Engineer: The target is a bacterial PEP-CTERM protein-sorting domain-containing protein: MQNKILKGLSLALVLGAGSANAALMFDQNVTPDVIFGSGNANGSFTVDQNNGVELGLRGKLRHNAAGAPENTFNSNGDGTYSFNPGVAPTQAFPTAEWSFEWSINTNFDDSSGYNLSDLTFLLGLDSDPSLSTNFADSFDVINGAPCFDHALGNNGTGNGGGLATDCGAATAAADYSANIGSFNVAQNSWKPHWFLTGFDPTVDGTYDFFLAAFASDGSELARTSMQIIVGEGGSAEIPEPAPLMLLLSGLLGLTAARKFKKK

The starting nanobody, numbered sequentially, is: EVQLVESGGRLVRTGGSLRLSCAASGSLFSYPLMGWFRQAPGKEREVVALISFIVGKTWHADFVKGRFTISRDNAKNTVYLQMNSLKPEDTAVYYCAASTFSSDYPYWGQGTQVTVSS

Analyst: Every structure and binding outcome here is computed rather than measured.

Engineer: In the binder's CDR3, S99 only grazes target W194. What would you anticipate from S99E?

Analyst: A predicted improvement, so this becomes the incumbent. E99 hydrogen-bonds to target H193 and W194, probably because glutamate reaches donors on this helix that serine cannot. Binder D104 also changes partners, and S102 loses its backbone hydrogen bond to target R62.

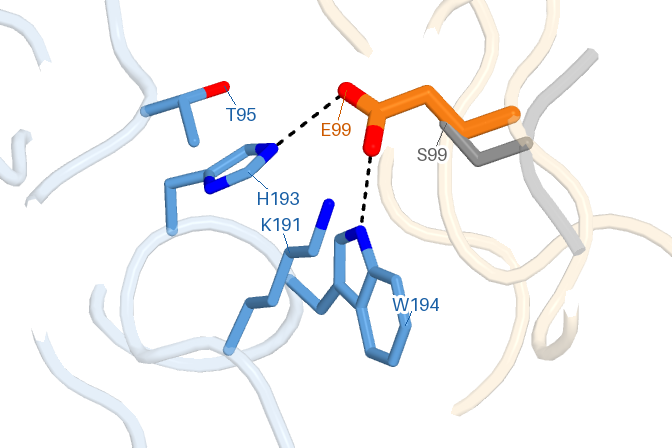
S99E near target K191, H193 and W194, with the old side chain gray, the new one orange and target residues blue. Dashes in these pictures mark polar contacts in a single prediction; the text follows the consensus of the predictions, so the two can differ.

Engineer: In CDR1, S30 brushes target C167 and G168, while L33 rests on target H193 and W194. How would you describe the impact of S30Q with L33F?

Analyst: Positive, the predictions suggest, and both changes carry forward. Q30 packs against C167 and G168, while F33 keeps leucine's partners and adds target P94. Binder S27 gains a backbone hydrogen bond with G168. Both larger side chains plausibly fill spare room, but neither can take the credit alone.

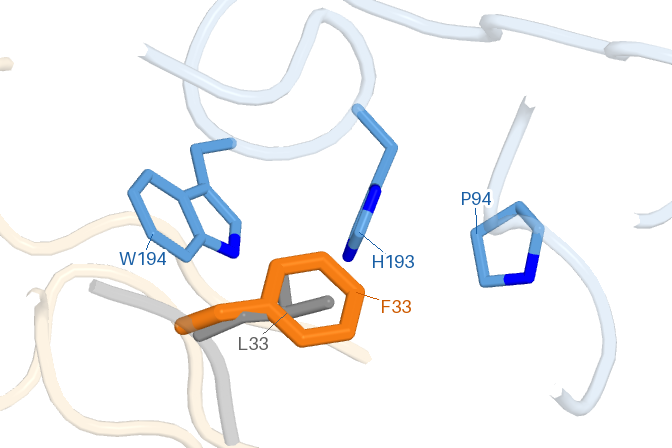
L33F beside target P94, H193 and W194.

Engineer: Binder Q30 now lies against target C167 and G168. True or false: Q30G would outperform the incumbent.

Analyst: False, it is predicted to underperform. G30 only skims C167, the pose shifts, and binder S27 loses its hold on G168. The glutamine probably helps seat CDR1 against this target loop, whereas glycine offers no side chain and makes the backbone more flexible.

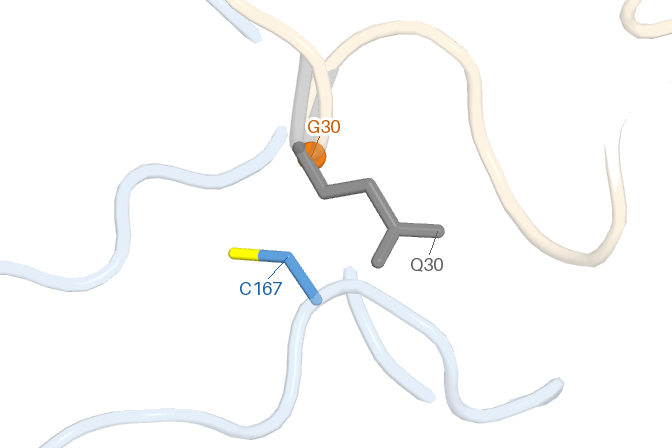
Q30G near target C167, with the old binder laid onto the new pose.

Engineer: This step pairs Q30G with F101Y in CDR3. Q30 touches target C167 and G168, and F101 sits against target D149, W190 and W194. Does the pair favour or disfavour binding?

Analyst: It disfavours predicted binding. Y101 keeps all three partners, but G30 has no stable contact, and binder F53 leaves target A145 and F148. Since Q30G is harmful alone, losing the glutamine is the simplest explanation.

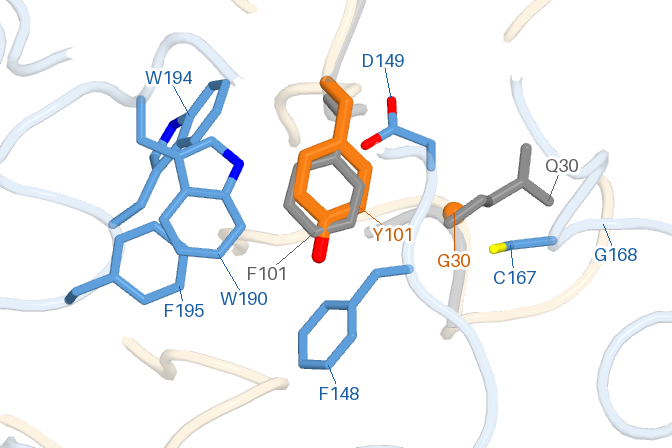
F101Y and Q30G with target D149, C167, G168, W190 and W194.

Engineer: In CDR3, T100 just reaches target W194, and Y105 leans on target Q91. Does T100W with Y105L reduce affinity?

Analyst: Yes, modelled affinity decreases. Despite its bulk, W100 still only grazes W194, while L105 makes glancing contact with target T90 and Q91. Binder S27 and F53 lose contacts too. The pair seems to give up packing without replacing it, though either change could be responsible.

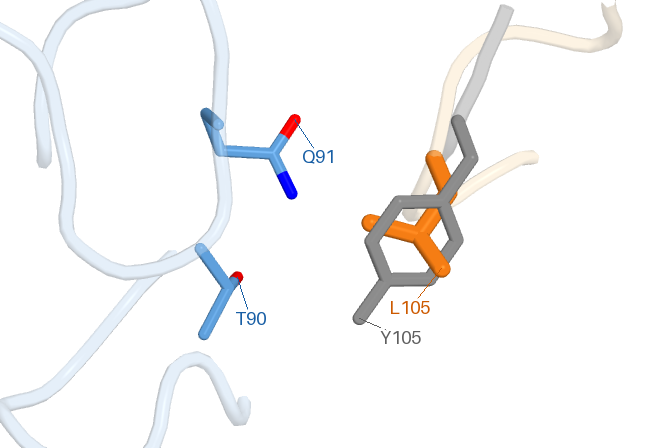
Y105L beside target T90 and Q91.

Engineer: Take F101Y alone, at the binder ring touching target D149, W190 and W194. Rank it against the incumbent: which binds more strongly?

Analyst: Neither; they look equivalent in the predictions, so the incumbent stays. Y101 meets the same three residues, and packing elsewhere shows both gains and losses. The shared aromatic ring probably does the work, with the hydroxyl simply tolerated.

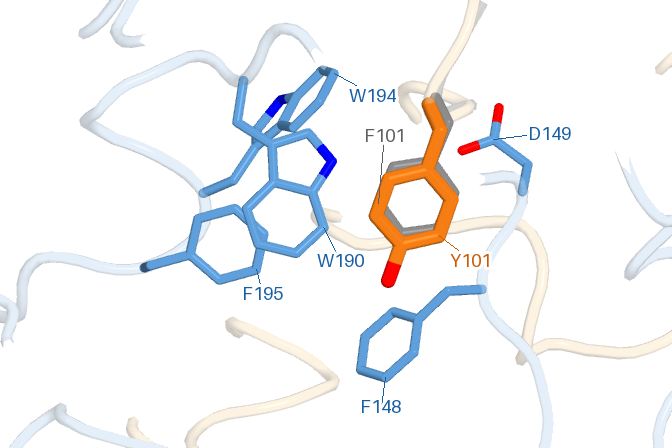
F101Y among target D149, W190 and W194.

Engineer: Binder E99 has a salt bridge to target K191 and hydrogen bonds to H193 and W194, while F101 covers target D149, W190 and W194. What would you anticipate from E99L with F101E?

Analyst: A steep predicted decline. No reliable pose emerges, so there are no new contacts to read. Chemically, leucine cannot make glutamate's polar bonds, and E101 would put a negative charge beside D149 and two tryptophans. Either or both could explain the result.

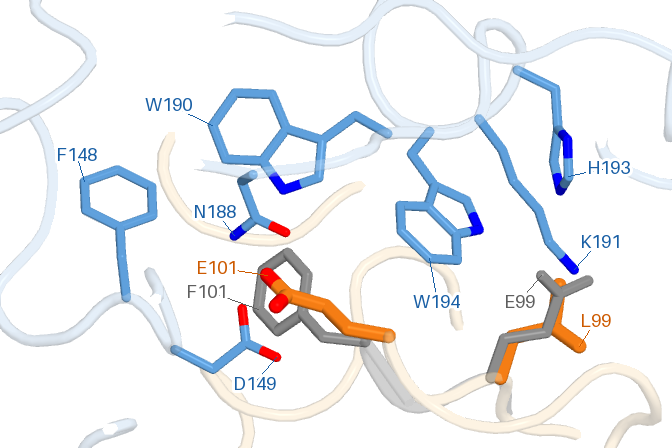
F101E and E99L laid onto the earlier design's pose, near target D149, W190, K191, H193 and W194.

Engineer: In CDR1, S27 hydrogen-bonds to the backbone of target C167 and G168 and packs against G168. What is the impact of S27E?

Analyst: Negligible, most likely, for predicted binding, and it is not kept. E27 makes no lasting contact, and binder Q30 and F53 lose some packing. However, binder F29 picks up target C147, and binder K57 picks up target T197. These gains may compensate, or the serine's bonds may contribute little.

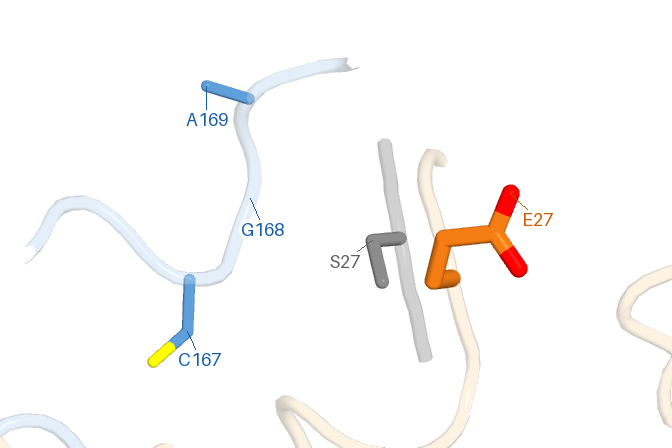
S27E beside target C167, G168 and A169.

Engineer: Binder F101 contacts target D149, W190 and W194, and Y105 contacts target Q91. True or false: F101P with Y105P would outperform the incumbent.

Analyst: False, it is expected to bind more weakly. P101 retains D149 but neither tryptophan, and P105 has no consistent partner. Binder F33 also loses target P94. Removing the aromatic rings could account for this, as could two prolines constraining CDR3, and this step cannot separate the changes.

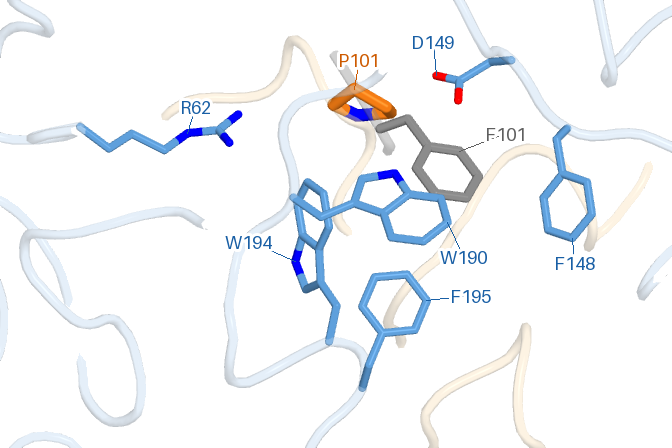
F101P near target D149, W190 and W194.

Engineer: F101L puts leucine in place of that same ring against target D149, W190 and W194. Comment on whether it favours binding.

Analyst: It disfavours computed binding. L101 still reaches all three, but over in CDR1, S27 and Q30 lose contact with target G168. With tyrosine tolerated and leucine not, I infer that a flat aromatic face fits the tryptophans better than a branched aliphatic chain. Keeping the same neighbours need not mean packing equally well.

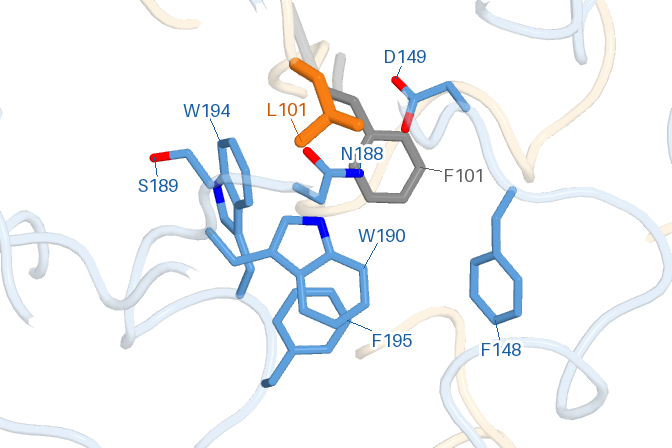
F101L among target F148, D149, W190 and W194.

Engineer: In CDR1, P32 rests against target W194. Does P32L reduce affinity?

Analyst: Yes, predicted affinity falls sharply. L32 touches both W194 and target F195, but the pose moves. Binder F101 trades target W190 for F148, and binder F53 loses target A145 and F148. Proline's compact, rigid ring probably shapes CDR1 to fit the helix, while leucine may push the surrounding contacts out of place.

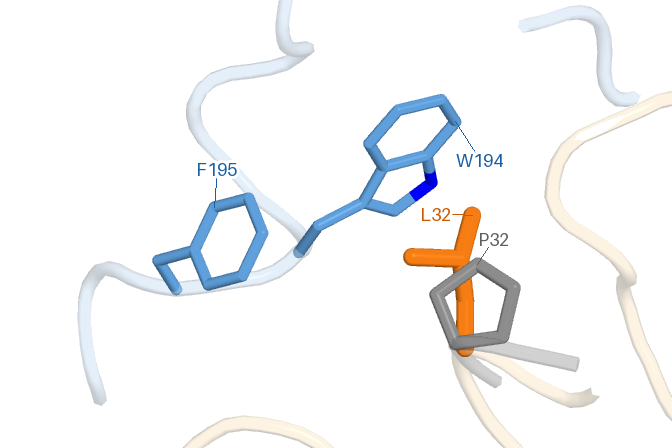
P32L beside target W194 and F195.

Engineer: In CDR1, L28 has no stable target contact, while binder F101 packs against target D149, W190 and W194. Rank L28F with F101Y against the incumbent.

Analyst: The variant appears stronger in the predictions and becomes the incumbent. F28 has no stable contact either, and Y101 keeps the same partners. Nearby, binder F29 gains target C147 and A172, and binder V55 gains target D137. F101Y alone is neutral, which points to L28F or the combination. Their direct contacts don't explain the gain, though F28 may help position F29.

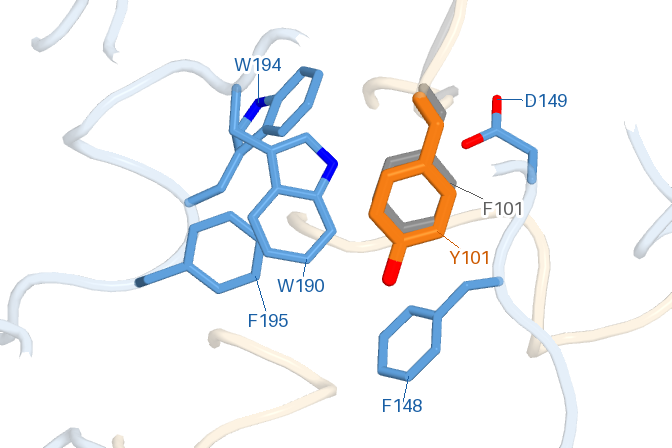
F101Y with target F148, D149, W190 and W194.

Engineer: Binder Q30 lies on target C167 and G168. Binder E99 pairs with target K191, hydrogen-bonds to H193 and W194, and packs against W194. What would you anticipate from Q30G with E99D?

Analyst: A large decline in predicted binding. G30 barely reaches C167, and D99 holds W194 but loses K191 and H193. The salt bridge from binder K57 to target D137 also goes. Aspartate keeps the charge but is one carbon shorter, so inadequate reach may compound the known cost of Q30G, although E99D is not tested alone.

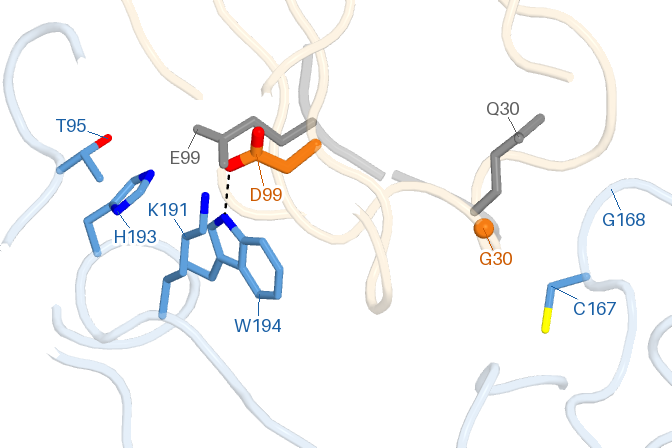
E99D and Q30G near target C167, G168, K191, H193 and W194.

Engineer: Binder Y105 still leans on target Q91. How would you describe the impact of Y105D?

Analyst: Negligible, by prediction, so the incumbent stands. D105 hydrogen-bonds to Q91, while binder D104 loses its backbone hydrogen bond to that residue. The new polar contact may roughly offset what is given up.

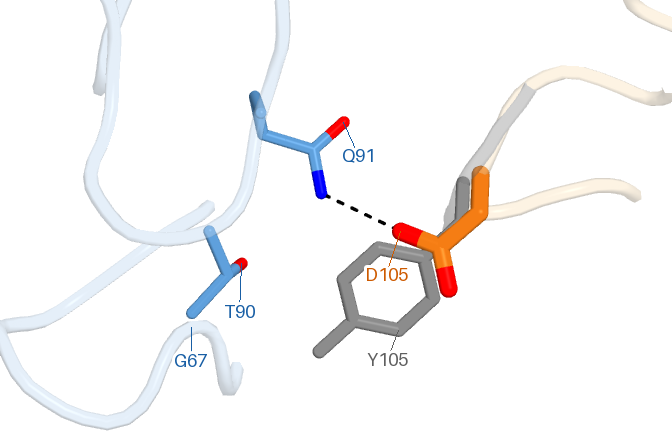
Y105D beside target G67, T90 and Q91.

Engineer: Which design comes out best overall?

Analyst: The one carrying L28F, S30Q, L33F, S99E and F101Y. Its predicted binding is far better than the starting design's, and its interface is confidently modelled: EVQLVESGGRLVRTGGSLRLSCAASGSFFQYPFMGWFRQAPGKEREVVALISFIVGKTWHADFVKGRFTISRDNAKNTVYLQMNSLKPEDTAVYYCAAETYSSDYPYWGQGTQVTVSS

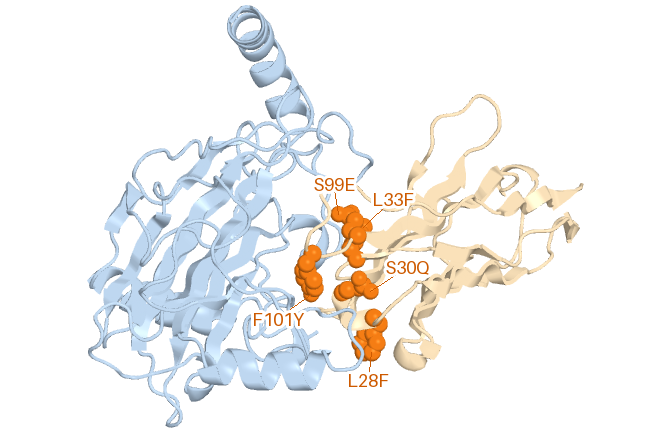
The final complex, with the target pale blue, the binder pale orange and side chains that differ from the start as orange spheres.

Engineer: What does this target want from a binder?

Analyst: The predictions favour a close fit around target W194. That means compact proline at binder position 32, an aromatic ring at 101 against target W190 and W194, and glutamate at 99 to reach target K191 and H193. They also favour glutamine at 30 against target C167 and G168, paired with phenylalanine at 33, and phenylalanine at 28 paired with tyrosine at 101.

CDR2 supplies further contacts, although no step tests them: S52 hydrogen-bonds to the backbone of target W194, I54 packs among target F139, F148 and F195, and K57 pairs with target D137.

Binder positions 27 and 105 each tolerate an acidic residue without benefit. The predictions argue against glycine at 30 and leucine at 32 or 101. They also disfavour T100W with Y105L, the two prolines in CDR3, and especially the combinations that give up glutamate at 99.